# Shaping a minibinder against HspA, one side chain after another

Our target was 6-hydroxy-3-succinoylpyridine 3-monooxygenase HspA, from Alphaproteobacteria: MRGAVYVDGFNLYHAIDDLRQQHLKWLDLWRLGELVARGHASSIEEVVFCSAYFPGNHGKKVRHTAYKDALENAGVRCLMGHTTKEPMECKTEINGCGNRWDQPREKETDINLALSLYNGAIDDIYDVAFLITADTDQAATLKMVRRRFADKQLIAVYPPGRQVSKHLRDLTDKQIRLKEQHIDECLFPPMVMAKGKRTIIRPHEYAPPEDWVHPDKRPK

Our starting design was a minibinder of 64 residues: MTERERQALLRIFDAMIAYARANGLPSADLREIREALAENDNPDVSVDDVANFLREYAERYIFR

The site consisted mostly of loops and strands near the end of the target sequence. It offered hydrophobic surface at Pro190, Met191, Met193 and Ile201, alongside polar and charged groups at Arg202, His204, Glu205 and Glu210. The binder met it with its second and third helices and the adjoining loops. Throughout, residues with three-digit numbers belong to the target.

Every structure and binding effect here was computed, and none was measured. Each design was made from the best so far, the baseline, and compared with it.

## Ser27Glu + Phe53Met

Ser27Glu + Phe53Met was inferior by the score. In the binder's third helix, Phe53 had rested against the target's Ile201 and His204, whereas methionine only grazed Ile201. Glu27, in a loop, kept the backbone hydrogen bond to Glu210 but lost the one from serine's side chain, and binder Arg31 lost its salt bridge there. Lost aromatic packing or repulsion between the glutamates could have been responsible; the pair did not separate them.

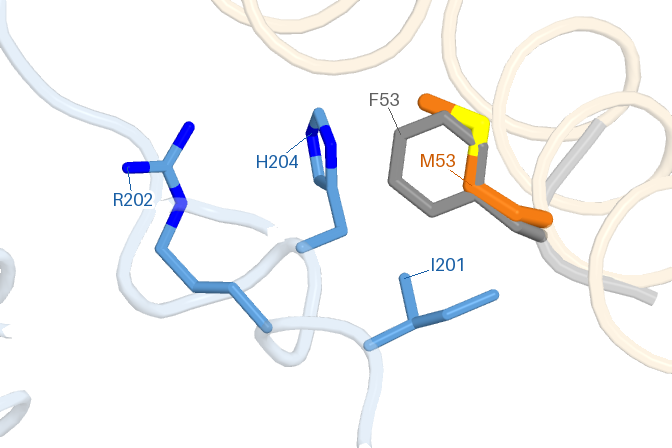
Phe53Met is shown with the old side chain in gray, the new one in orange, and the target's Ile201, Arg202 and His204 in blue. Here and below, any dashes link polar atoms that lie close in one sampled model; only those that persist from model to model count as bonds in the text.

## Leu37Ile

Leu37Ile came out about level with the baseline and was set aside. From the second helix, both isomers touched the target's Met191, suggesting that this hydrophobic contact was indifferent to where the side chain branched.

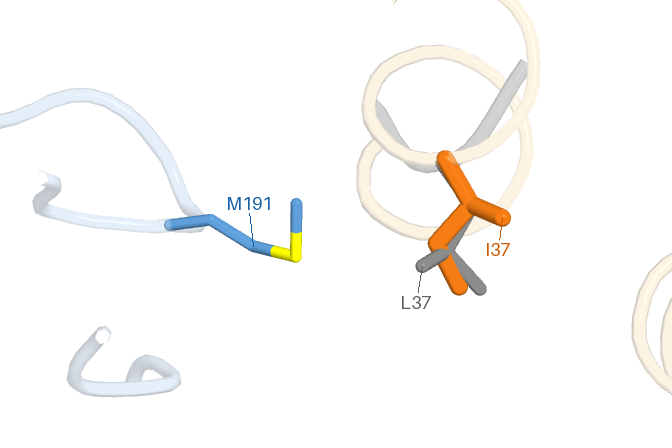
Leu37Ile is shown beside the target's Met191.

## Arg60Tyr

By the score, Arg60Tyr was inferior. Arginine, in the third helix, had lain against the target's His204 and Glu205 and formed a salt bridge with the latter. Tyrosine kept only His204, and farther away, binder Asp44 lost its backbone pairing with Thr199. Letting go of Glu205 altogether may have been part of the cost.

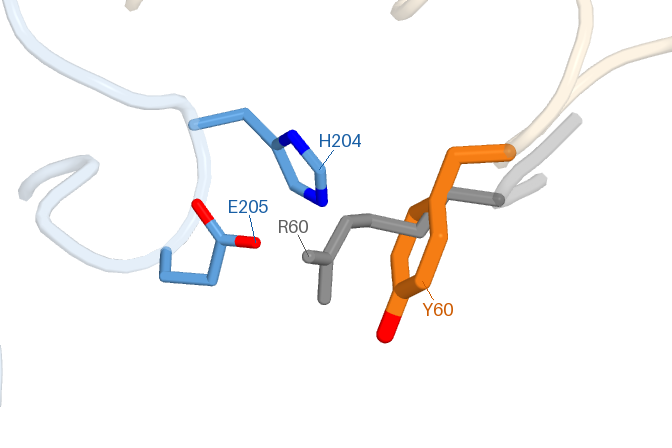
Arg60Tyr appears with the target's His204 and Glu205.

## Glu56Tyr

Glu56Tyr also proved inferior by the score. At this third-helix position, glutamate and tyrosine alike only brushed the target's His204, so the contacts did not explain the decline.

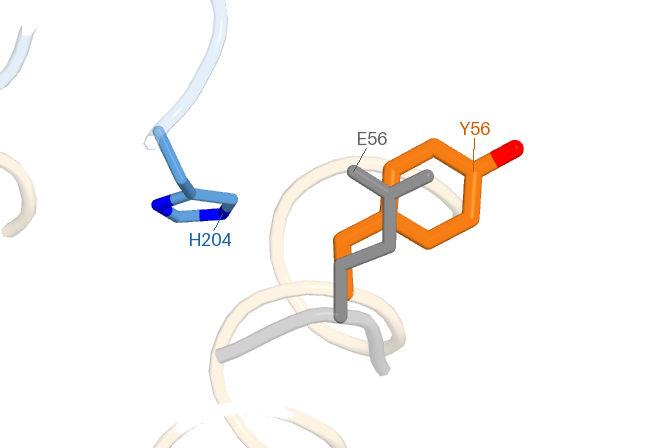
Glu56Tyr is drawn near the target's His204.

## Leu25Met

With Leu25Met, the score was essentially unchanged, and leucine stayed. This loop residue had been at the very edge of contact with the target's Glu210, and methionine found no lasting partner. There was apparently little to lose.

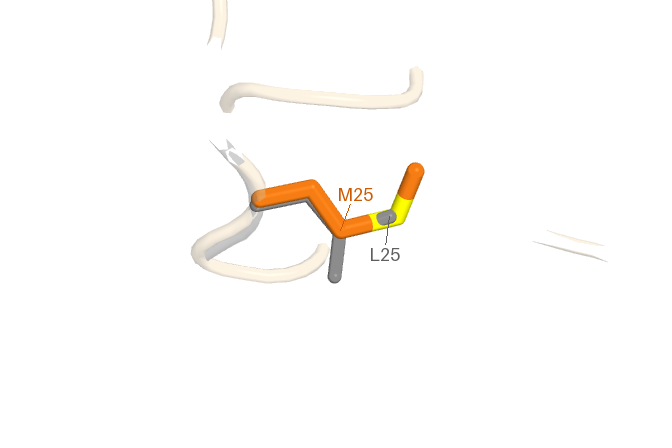
Leu25Met is shown with no target residue near enough to draw.

## Tyr57His

Tyr57His was on a par with the baseline, which was still the starting design. Either ring, projecting from the third helix, lay against the target's His204, and the backbone hydrogen bond to that residue persisted. The smaller ring seemed able to do the same job.

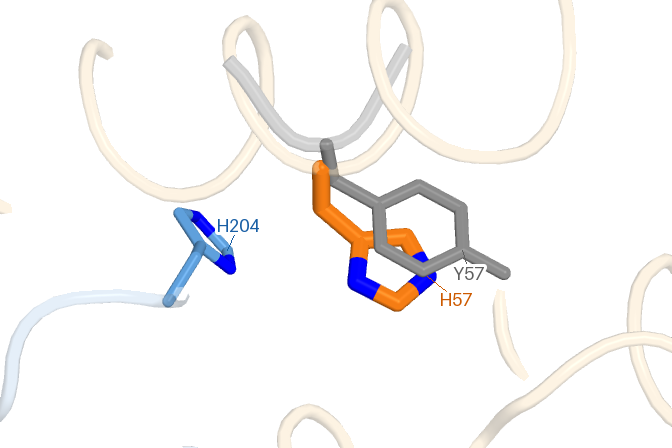
Tyr57His is shown next to the target's His204.

## Glu32Gln

Glu32Gln was superior by the score and became the baseline. In the second helix, glutamate had touched the target's Pro190 and formed a salt bridge with Arg202. Glutamine kept Pro190, held Arg202 through a hydrogen bond, and reached Trp212, both contacting it and hydrogen bonding to its backbone.

Why might giving up a charge have helped? A carboxylate can only accept hydrogen bonds, while an amide can also donate them, which plausibly suited a spot with both an arginine and exposed backbone. Contacts also shifted around binder residues 37 to 45, so the effect may not have been purely local.

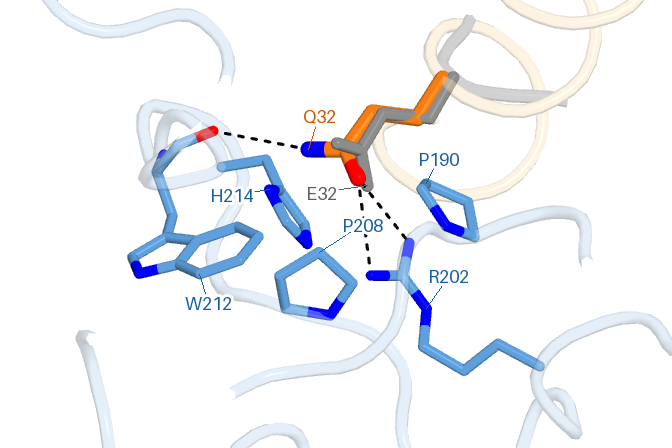
Glu32Gln appears among the target's Pro190, Arg202, Pro208, Trp212 and His214.

## Asp29Asn

Asp29Asn gave a design superior by the score, and it was carried forward with Gln32. One helical turn from that glutamine, aspartate had made a salt bridge with the target's Arg202, a hydrogen bond to His204 and a contact with Ala207. Asparagine gave up the salt bridge and, in this design, the His204 bond. It instead hydrogen bonded to both the side chain and backbone of Arg202 and lay against Ala207 and Pro208. Again, an amide's ability to engage backbone was a likely advantage.

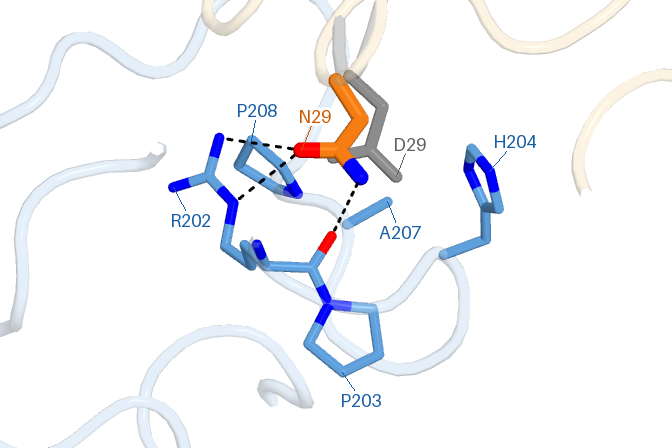
Asp29Asn is drawn with the target's Arg202, Pro203, His204, Ala207 and Pro208.

## Ala36Ser

Ala36Ser made no clear difference, so alanine remained. Both small side chains sat against the target's Met191 from the second helix, and the added hydroxyl picked up no hydrogen bond to the target.

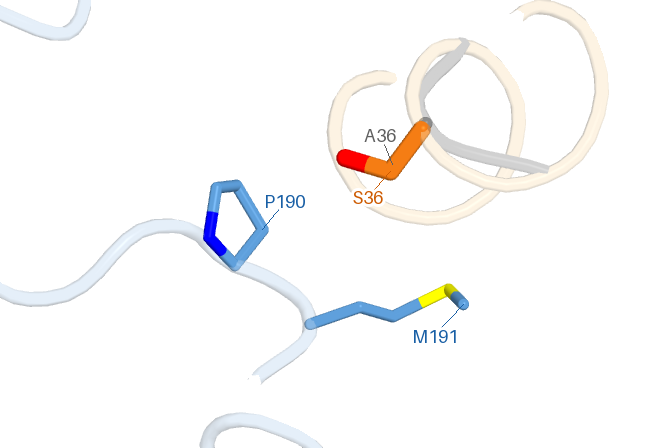
Ala36Ser is shown by the target's Pro190 and Met191.

## Ile33Val + Arg60His

Together, Ile33Val + Arg60His were superior by the score, and both joined the baseline. In the second helix, the shorter valine kept the target's Ile201 but let go of Pro190. In the third, histidine lost the salt bridge to Glu205 yet stayed against both Glu205 and His204, where tyrosine had held only His204. Binder Asn40 also gained a contact with Met191. These changes did not clearly explain the improvement, and neither mutation could be credited alone.

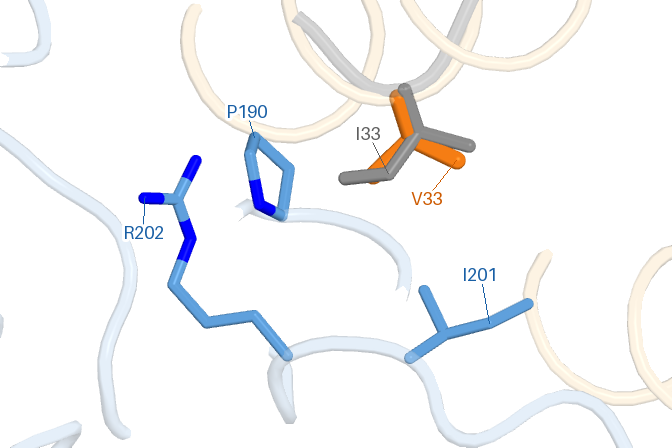
Ile33Val appears with the target's Pro190, Ile201 and Arg202.

## Gln32Tyr + Asp49Ile

The design with Gln32Tyr + Asp49Ile was inferior by the score. Tyr32 retained the target's Pro190 and Trp212 and added Pro208 and His214, but lost the hydrogen bond to Arg202. In the third helix, Ile49 exchanged aspartate's bond to the Thr199 backbone for packing against Arg198 and Ile201, and binder Ser46 lost its own bond to Thr199. The added packing perhaps failed to repay those polar contacts, though either mutation could have dominated.

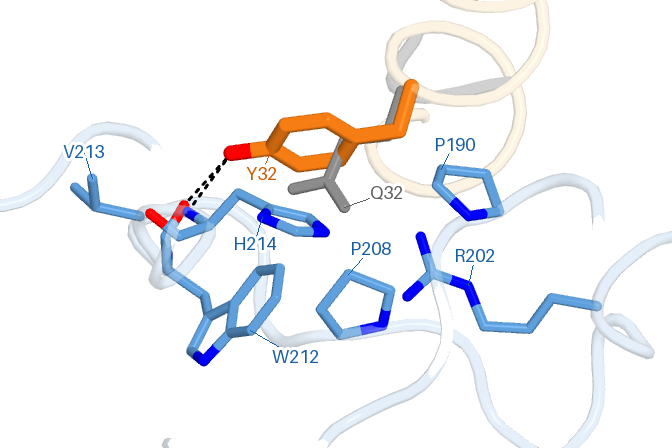
Gln32Tyr is shown amid the target's Pro190, Arg202, Pro208, Trp212, Val213 and His214.

## Phe63Leu

Phe63Leu left the score about where it was and was not kept. In this loop at the binder's tail, neither residue held a consistent contact with the target, which fitted the lack of effect.

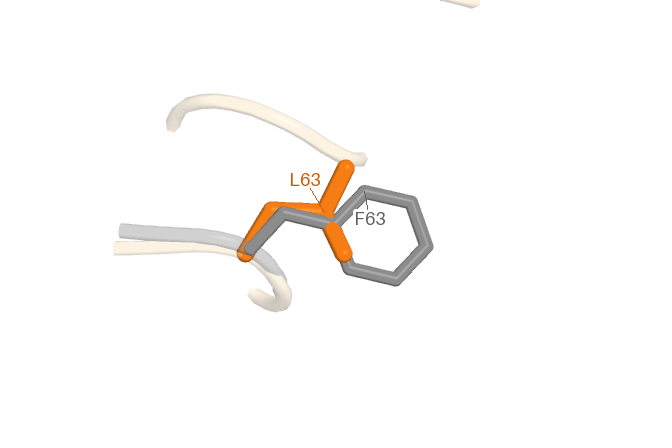
Phe63Leu is drawn without target residues, as none lay close enough.

## Tyr57Gln

Tyr57Gln roughly tied with the baseline, and tyrosine stayed. Glutamine lost the backbone hydrogen bond and nearly all contact with the target's His204. Binder Phe53 also let go of His204, and His60 of Glu205. We might have expected a penalty, and the contacts did not reveal why none appeared.

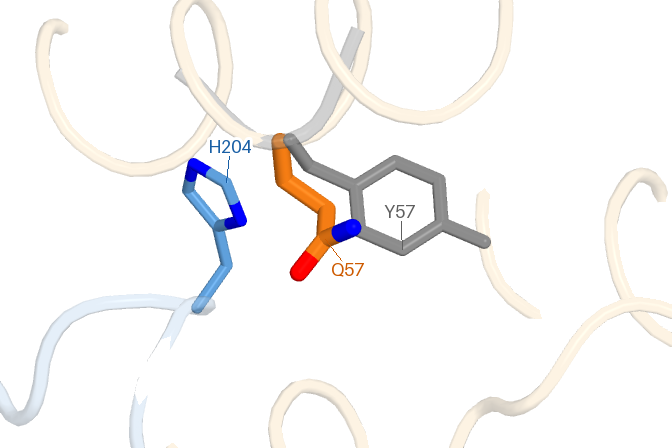
Tyr57Gln is shown near the target's His204.

## Ala36Trp + Val45His

Ala36Trp + Val45His was comparable to the baseline and was not carried forward. Where alanine had touched only the target's Met191, tryptophan also spread over Pro189, Pro190, His214 and Lys217. In the loop between the second and third helices, His45 kept Met193, added Met191 and hydrogen bonded to Thr199. A broader interface thus brought no predicted gain in binding, possibly because burying polar groups and restraining large side chains carried costs of their own.

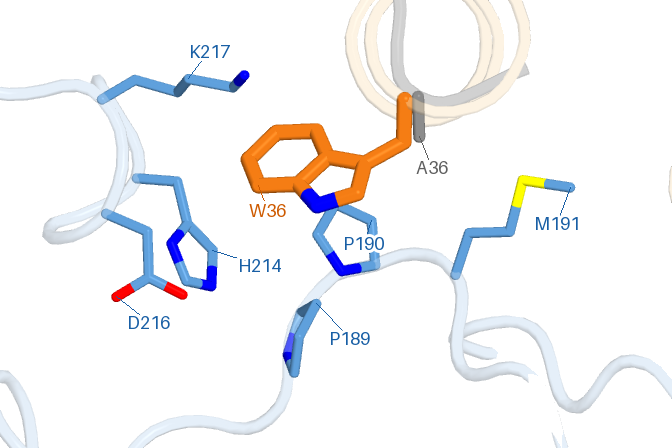
Ala36Trp appears with the target's Pro189, Pro190, Met191, His214, Asp216 and Lys217.

## Ala28Val + Glu35Gln

The score hardly moved with Ala28Val + Glu35Gln, and the baseline stood. Both positions lay in the second helix. Valine reproduced alanine's contacts with the target's Pro208 and Glu210, including a backbone hydrogen bond that required no particular side chain. Glu35 had only skimmed Lys217, and glutamine had no stable partner, so little changed there.

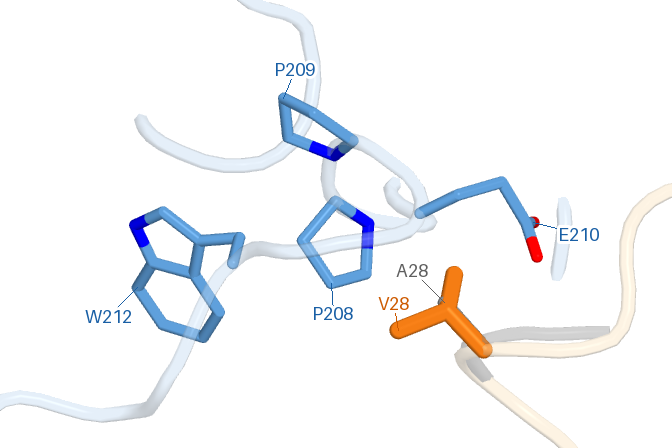
Ala28Val is drawn beside the target's Pro208, Pro209, Glu210 and Trp212.

## Ala36Met + Val45Tyr

Ala36Met + Val45Tyr turned out inferior by the score. Each position kept its old contact, while Met36 added the target's Pro189 and Tyr45 added Met191. However, binder Ser46 and Asp49 both lost their hydrogen bonds to Thr199, with Asp49 forming a salt bridge to Arg198 instead. Bulk alone was an unlikely cause, since tryptophan and histidine had been tolerated here. The disturbance at Thr199 was more plausible, though it could not be assigned to either mutation.

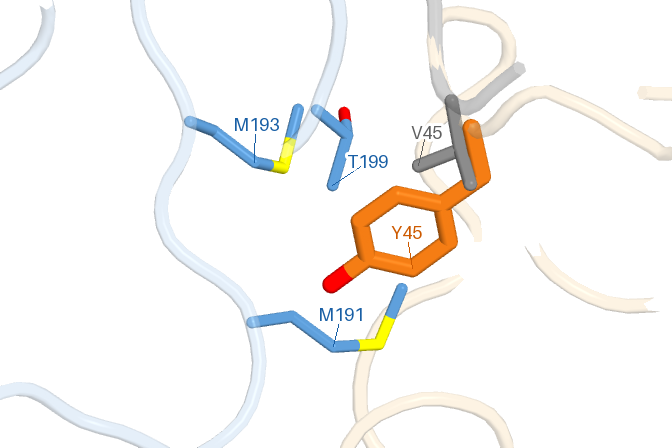
Val45Tyr is shown with the target's Met191, Met193 and Thr199.

## Asp29Asn + Glu32Gln + Ile33Val + Arg60His

The best design overall carried Asp29Asn + Glu32Gln + Ile33Val + Arg60His. It was far superior to the start by the score, and its interface was predicted with confidence.

Its sequence was: MTERERQALLRIFDAMIAYARANGLPSANLRQVREALAENDNPDVSVDDVANFLREYAEHYIFR

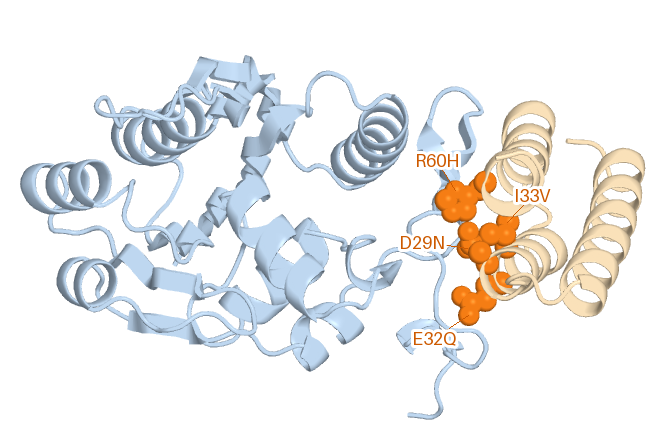
The whole final complex is shown with the target in pale blue, the binder in pale orange, and the side chains that differ from the start as orange spheres.

So what did this target want from a binder? Most clearly, the predictions favored neutral amides over acids at binder positions 29 and 32, where Asn and Gln hydrogen bonded to both the Arg202 side chain and the target's backbone. They also favored, as a pair, a compact hydrophobic Val33 against Ile201 and His60 against His204 and Glu205.

Around these, the best model held the target's Glu210 with Ser27, Ala28 and Arg31, and laid the aromatic Phe53 across Ile201 and His204. The small Ala36 and Val45 met Met191 and Met193, Ser46 and Asp49 hydrogen bonded to Thr199, and Glu39 paired with Lys217. Positions 25, 28, 35, 37, 57 and 63 tolerated the substitutions tried.

The predictions disfavored tyrosine at 56 or 60. Less certainly, because those mutations came in pairs, they argued against an acid at 27, losing the ring at 53, and trading hydrogen bonds to Arg202 or Thr199 for more packing. On this surface, they favored well-matched donors and acceptors over simply covering more of the target.